# Substitutions in a minibinder against a Teladorsagia circumcincta protein

Target sequence: MNLLMCCDTRVLRLNKLQDVIHASFRNTFPDLDVHKVTEVELKHGGMKEKWHDFCESFKEVVEDYSLGTLMRIEACKGYSEENTVVVPKIIYLAVEIARNVEGINEKLKAEYSEDHRKNGAQL

Starting binder sequence: NEKEKKIDELVKEMIENAEKYVKSEEDLKFAKRYIKSLAKFLRKNSKKGSLEEAIFKALLKVPRVEDLDFAKFDILNKLHKIMFRYAQQ

Predicted starting complex, target first:
């Protein structure tokens, strides 16, 4: 049933492209919550214009940058009618890269903090 | 053949939805062009596997929408809800 979740390999593994998209994304949206991306985050309060400019900056960089792509609204839930929205491919990539990169970093920081806490408790 | 009947039903429901709720002639042409392309894709891609799998593949290949035109994205999202229902049958 959740083939799309298991096959989220469409997120590019190219180091140069992933880093550029992620850096540009966070430069444009420093505070956007990538764990839940709703209509508010996509088109309210000037977000539509910011996303437009962001997307256009990748027009000649990302193949099919504006191709409609199915994105999960909440990262912790699967692909379902209620938890999906169609967005341009570049928005899908930016959000999924941020979810992946920032989620990995959060996991590693938690593991390091736990290790330092255990190892440094006597100090 | 059963798959083809379900595809015809899906296409009919999507067209009826678009004709009922889409206001702009430009947006209706967009919707119908997408639905026609989807029908062709589903008929081709359901021959060797399930219609459910073909629908999930189709959900991943949505047409280009210029300039973050949210009216067109709204149309696509409504059509995707219909597609999800047919994939879950």
């Amino acid at each position: 049933m959740n083939l799309l979740m298991c096959c989220d390999t469409r997120v590019l593994r190219l180091n140069k492209l992933q880093d550029v998209i992620h850096a540009s994304f966070r430069n444009t949206f420093p505070d956007l919550d990538v764990h839940k991306v709703t209509e508010v985050e996509l088109k309210h309060g000037g977000m539509k214009e910011k996303w437009h400019d962001f997307c256009e900056s990748f027009k000649e960089v990302v193949e099919d940058y504006s191709l409609g792509t199915l994105m999960r609204i909440e990262a912790c839930k699967g692909y379902s009618e209620e938890n999906t929205v169609v967005v341009p491919k570049i928005i899908y990539l930016a959000v999924e890269i941020a979810r992946n990169v920032e989620g990995i970093n959060e996991k590693l920081k938690a593991e390091y903090s736990e290790d330092h806490r255990k190892n440094g408790a006597q100090l | 053949n059963e798959k083809e009947k379900k595809i015809d039903e899906l296409v009919k429901e999507m067209i009826e939805n678009a004709e009922k709720y889409v206001k702009s002639e430009e947006d209706l042409k967009f919707a119908k062009r997408y639905i026609k392309s989807l029908a062709k894709f589903l008929r081709k891609n359901s021959k060797k596997g399930s219609l459910e799998e073909a629908i999930f593949k189709a959900l991943l290949k949505v047409p280009r929408v210029e300039d973050l035109d949210f009216a067109k994205f709204d149309i696509l999202n409504k059509l995707h809800k219909i597609m999800f229902r047919y994939a879950q049958q």

The target is a polysaccharide biosynthesis domain-containing protein. Its site includes strand residues G68–L70 and T84–P88, loop residues Y65–L67 and Y79–E81, and helical residues K43, H52, C55 and E56. The 89-residue binder approaches with helix 3, helix 4 and the loop between them.

All structures and binding effects described here are computed predictions, not measurements. Each design is made from, and compared with, the best so far, called the reference. Residues belong to the binder unless assigned to the target.

## F73W

F73, in helix 4, rests against target V87 and P88. With tryptophan here, the design scores below the starting reference. No reliable pose emerges; the double ring may be too bulky.

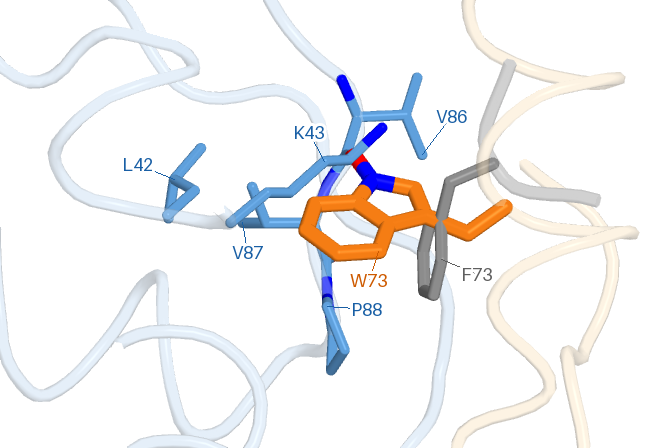
F73W near target K43, V87 and P88, with the old side chain gray, the new one orange and target residues blue. In every panel, a dashed line is a polar contact in that particular model; some don't hold up in repeat predictions, and the text doesn't count them.

## F73K

Lysine next replaces the same ring beside target V87 and P88. This design scores below the reference, and its placement is uncertain. A flexible, charged side chain probably suits these nonpolar neighbors poorly.

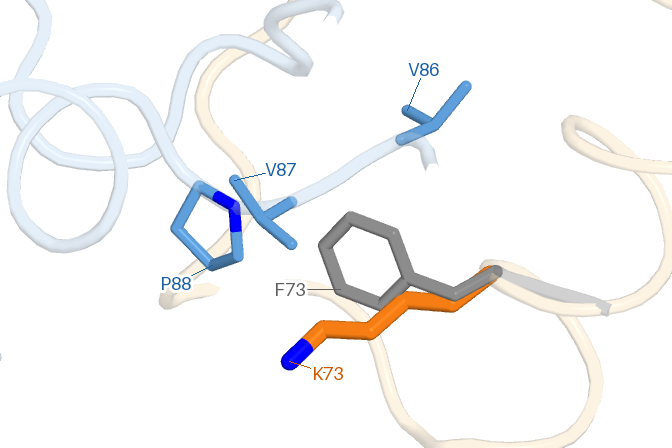
F73K, laid onto the reference pose, beside target V86, V87 and P88.

## F73M/F84M

Methionine replaces both F73 and F84, which lies farther along helix 4 against target L70, S80, E81 and T84. The pair scores below the reference. Losing flat rings may weaken packing, but there is no dependable pose to check, and neither substitution is isolated.

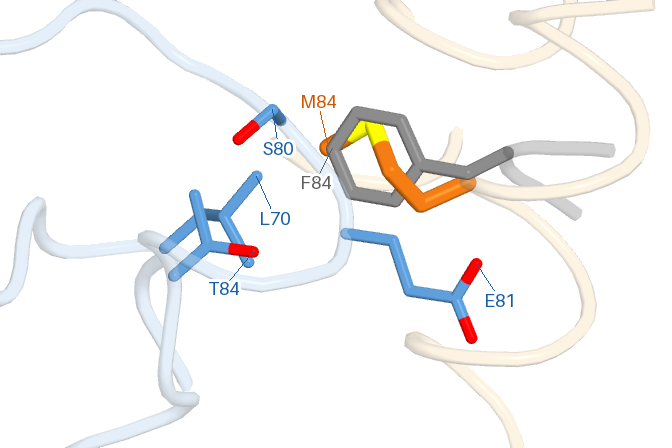
F84M among target L70, S80, E81 and T84.

## F73I

Isoleucine offers target V87 and P88 a branched hydrocarbon in place of the F73 ring. The result scores below the reference, without a trustworthy pose. Hydrophobicity alone seems insufficient here.

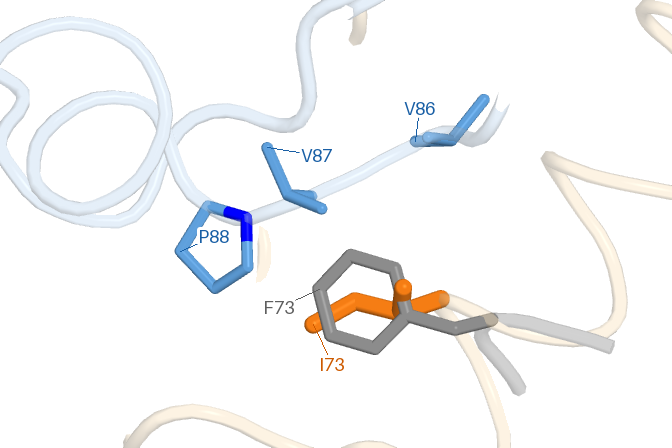
F73I beside target V86, V87 and P88.

## P63V/N77D

Loop residue P63 only grazes target L67 and G68. N77, in helix 4, lies against target V85 and V86 and hydrogen-bonds to the latter's backbone. With valine and aspartate respectively, the design scores far above the reference and replaces it.

V63 forms a backbone-to-backbone hydrogen bond with target G68, while D77 keeps the asparagine's contacts. V62 moves from target G68 to L67, L60 reaches target Y79, and D67 gains a backbone hydrogen bond with target S66. Proline lacks a backbone NH, so replacing it plausibly lets the loop pair with the target strand, although either substitution could contribute.

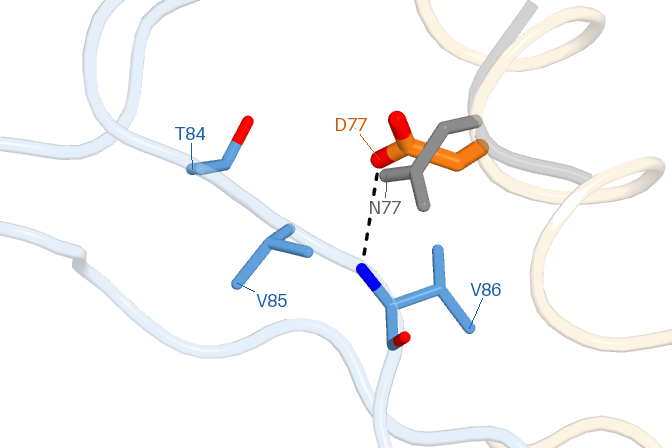
N77D beside target T84, V85 and V86.

## V63N

Asparagine replaces V63, whose backbone bonds to target G68. The design scores far below the reference.

That bond survives, but L60 leaves target Y79, and D67 loses its bond to target S66 and a salt bridge with target K59. New contacts elsewhere do not compensate. A backbone NH is evidently not enough: valine's preference for extended conformations may help shape the whole loop.

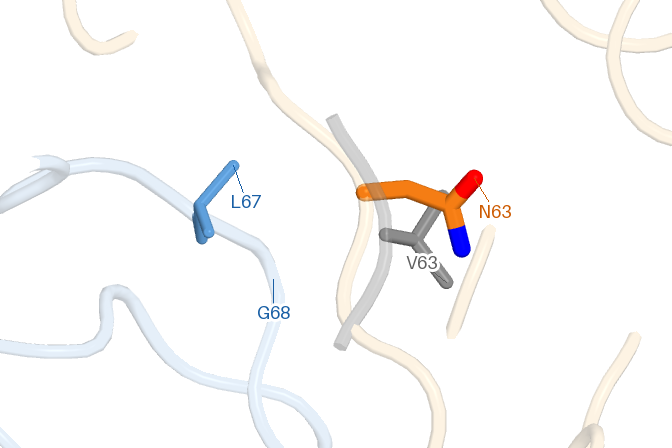
V63N next to target L67 and G68.

## V63M/D67L/L68A

Three loop residues change: V63 pairs with target G68, D67 engages target K59 and S66, and L68 nestles among target H52, C55, E56, Y65 and P88. The combination scores far below the reference and cannot be placed reliably. Removing a charge, shortening a well-packed leucine and altering backbone preference could each be costly.

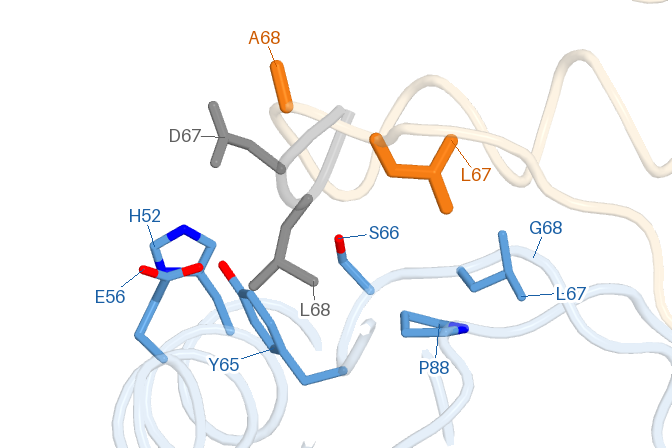
D67L and L68A with target H52, E56, Y65, S66 and P88.

## R64K

Loop residue R64, which brushes target D64 and L67, becomes lysine. The design scores about level with the reference and is not kept. K64 just reaches target L67, consistent with a peripheral position that accepts either positive side chain.

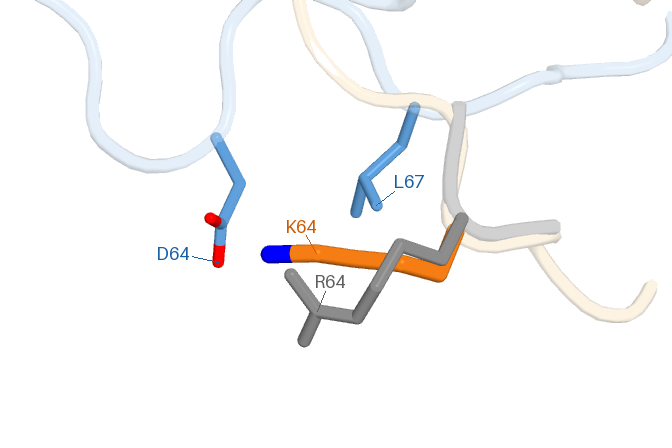
R64K near target D64 and L67.

## V65I/Q88S

V65, in the loop, makes a backbone hydrogen bond with target S66, while Q88, late in helix 4, skims target E81. Substituting isoleucine and serine leaves the score essentially unchanged, and the reference stays.

I65 preserves the bond, as expected for a similar branched residue, and S88 has no lasting contact. K81 gains a bond to the target E81 backbone, while F70 leaves target P88.

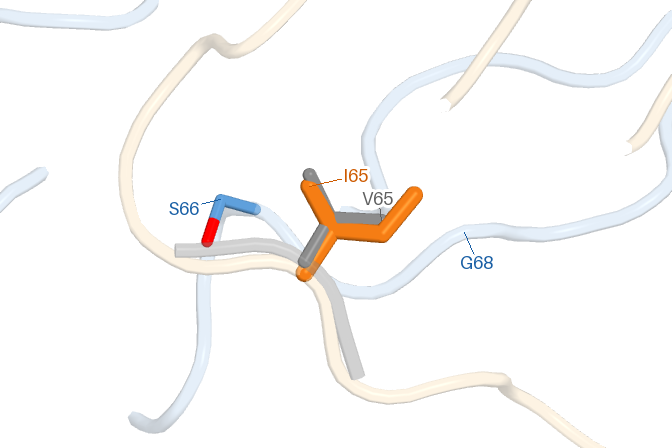
V65I beside target S66 and G68.

## D77N/H80Q/F84Y

Along helix 4, D77 contacts target V85 and V86, H80 leans on target V86, and F84 fits among target L70, Y79, S80, E81 and T84. Changed together, they give a design that scores far below the reference.

N77 retains the bond to the target V86 backbone, but Q80 makes only glancing contact. Y84 hydrogen-bonds to target T84 while losing target L70 and Y79. Reduced nonpolar packing may explain the drop, though the three effects cannot be separated.

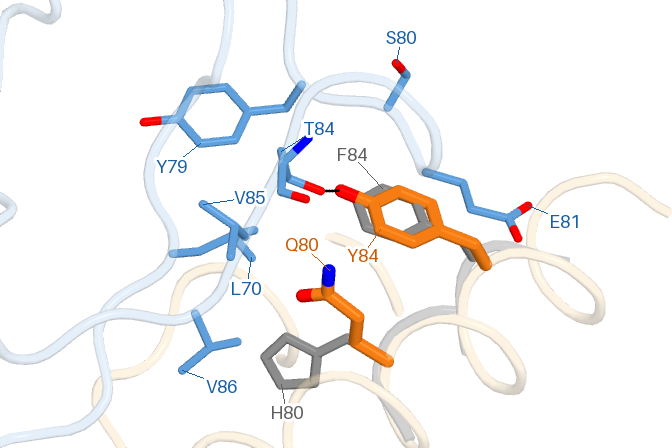
F84Y and H80Q with target L70, Y79, E81, T84 and V86.

## F73Y

In the reference, F73 touches target S66, G68, V87 and P88. Tyrosine adds a hydroxyl to its ring. The design scores above the reference and is carried forward.

Y73 keeps those contacts, adds target V86 and hydrogen-bonds to the backbone of target S66, which L68 now also touches. Unlike the earlier replacements, tested on the starting binder, tyrosine probably preserves the ring's fit while supplying a polar partner for the target backbone.

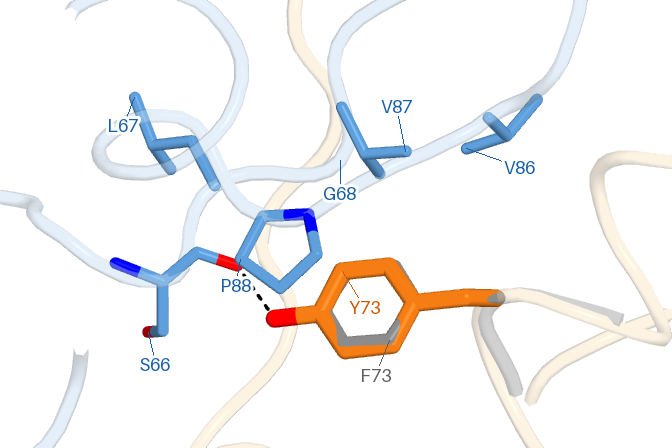
F73Y among target S66, G68, V86, V87 and P88.

## L59A/F70V

L59, in helix 3, lightly touches target L70, and F70, in helix 4, covers target H52 and P88. With both shortened, the design scores about the same as the reference and is set aside.

A59 remains marginal and V70 has no stable contact; Y73 also loses target V86, and F84 target Y79. These contacts appear dispensable.

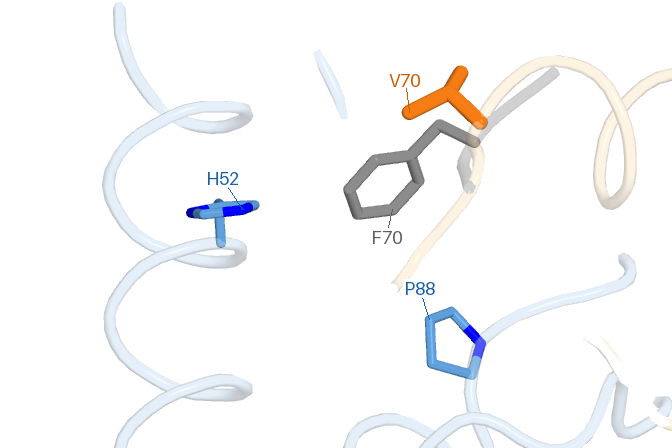
F70V near target H52 and P88.

## F70N/H80L/F84T

These substitutions remove three rings: F70 from target H52 and P88, H80 from target V86, and F84 from the patch around target L70 and Y79. The score falls far below the reference.

N70 scarcely reaches target K48, and L80 meets target L70 and V86. T84 bonds to the target E81 backbone but gives up target L70, Y79 and T84, while R85 gains a salt bridge with target E81. The added polar contacts may be a poor exchange for the lost packing.

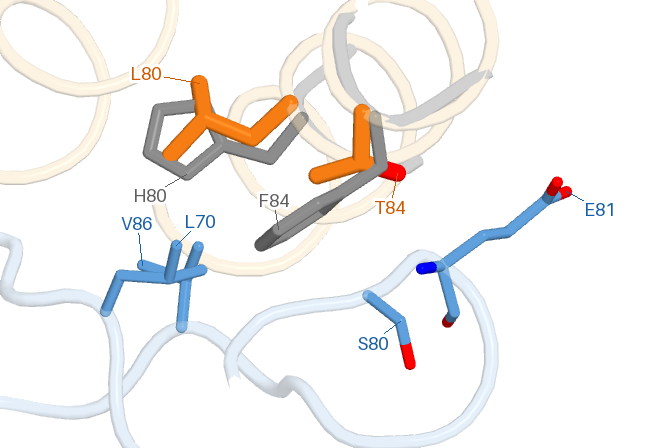
F84T and H80L near target L70, S80, E81 and V86, with the old binder laid onto the new pose.

## V62W/R64E/F84A

V62 rests on target L67, R64 grazes it, and F84 occupies the patch around target L70 and Y79. This triple substitution scores far below the reference.

The binder shifts. W62 meets target L67 and T69, E64 lies against target L67, and A84 reaches only target E81. Losing the ring is a plausible cause, but the loop changes may also displace the binder.

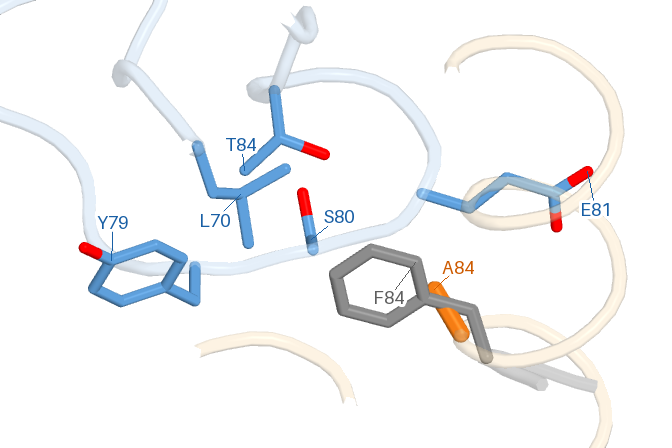
F84A with target L70, Y79, S80, E81 and T84.

## F56Y/V62P/H80S

F56, in helix 3, brushes target Y79; V62 contacts target L67, and H80 target V86. The design carrying all three substitutions scores above the reference and takes its place.

P62 stays on target L67, Y56 has no persistent contact, and S80 only skims target L70 and V86. Y73 loses target V86, but K81 gains hydrogen bonds to the backbones of target E81 and T84. Proline may stiffen the loop, or serine may let helix 4 settle differently; no single substitution can be credited.

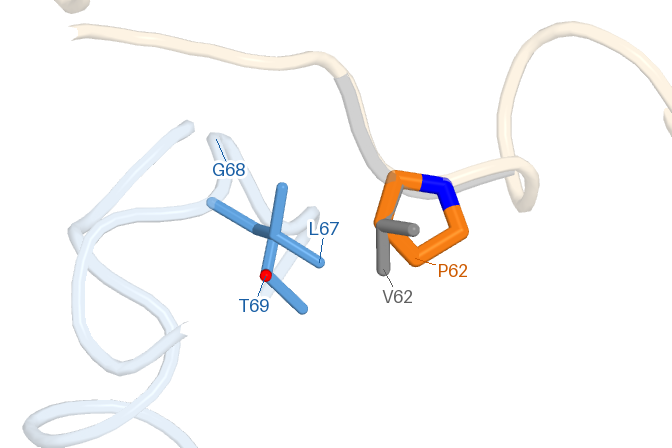
V62P beside target L67, G68 and T69.

## L76M/S80D/F84Q

On helix 4, L76 presses against target V86, S80 lies near it, and F84 covers the patch around target L70 and Y79. The substituted design scores far below the reference.

The binder moves, and none of the new residues holds a contact. A charge and an amide are probably ill suited to this largely nonpolar surface, and methionine may contribute too.

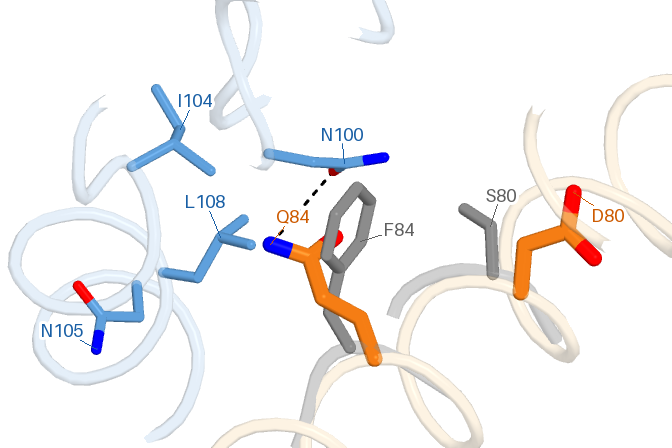
F84Q and S80D with target N100, I104, N105 and L108, the old binder laid onto the new pose.

## L59N

Asparagine replaces L59 at the fringe of target L70. The design scores on a par with the reference, which is retained. N59 is similarly peripheral, and Y56 picks up target Y79. As with alanine earlier, there seems to be little packing to lose.

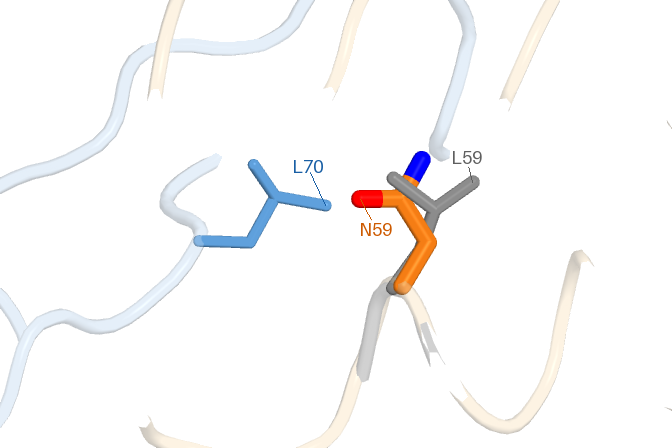
L59N near target L70.

## K61V

Loop residue K61, in faint contact with target G68, becomes valine. The score hardly moves, and the reference stands. V61 makes the same faint contact, suggesting that the lysine's charge adds little.

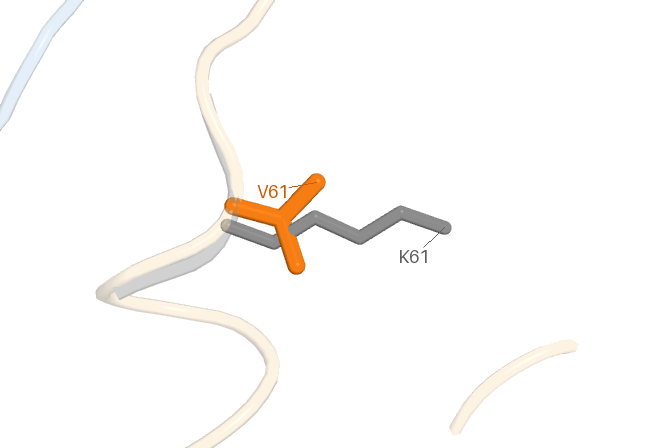
K61V, with no target residue close enough to be drawn.

## What the target wants

The best design is the one produced by F56Y/V62P/H80S, which also inherits P63V/N77D and F73Y. It scores far above the start, and its interface is predicted with confidence.

Final binder sequence: NEKEKKIDELVKEMIENAEKYVKSEEDLKFAKRYIKSLAKFLRKNSKKGSLEEAIYKALLKPVRVEDLDFAKYDILDKLSKIMFRYAQQ

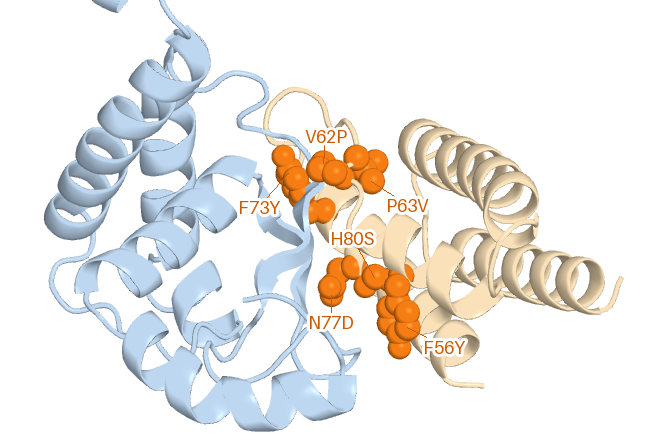
The final complex, with the target pale blue, the binder pale orange and side chains that differ from the start as orange spheres.

The predictions favor a loop that hydrogen-bonds through its backbone to target G68 and S66, with valine at 63 and valine or isoleucine at 65. On either side, P62 rests on target L67, and L68 fills the space among target H52, C55 and P88.

On helix 4, they favor tyrosine at 73, whose ring covers target V87 and P88 while it bonds to the target S66 backbone. Phenylalanine appears preferred at 84: every design replacing it scores below its reference, though always with other substitutions present. Between these rings, L76 and D77 hold target V86, a small serine is accommodated at 80, and K81 bonds to the target backbone. D74 adds a salt bridge with target K43.

Positions 59, 61, 64, 70 and 88 tolerate at least some change. The predictions argue against asparagine at 63, against tryptophan, lysine or isoleucine at 73 and, less directly, against trading the nonpolar packing of L68 or F84 for smaller or more polar side chains.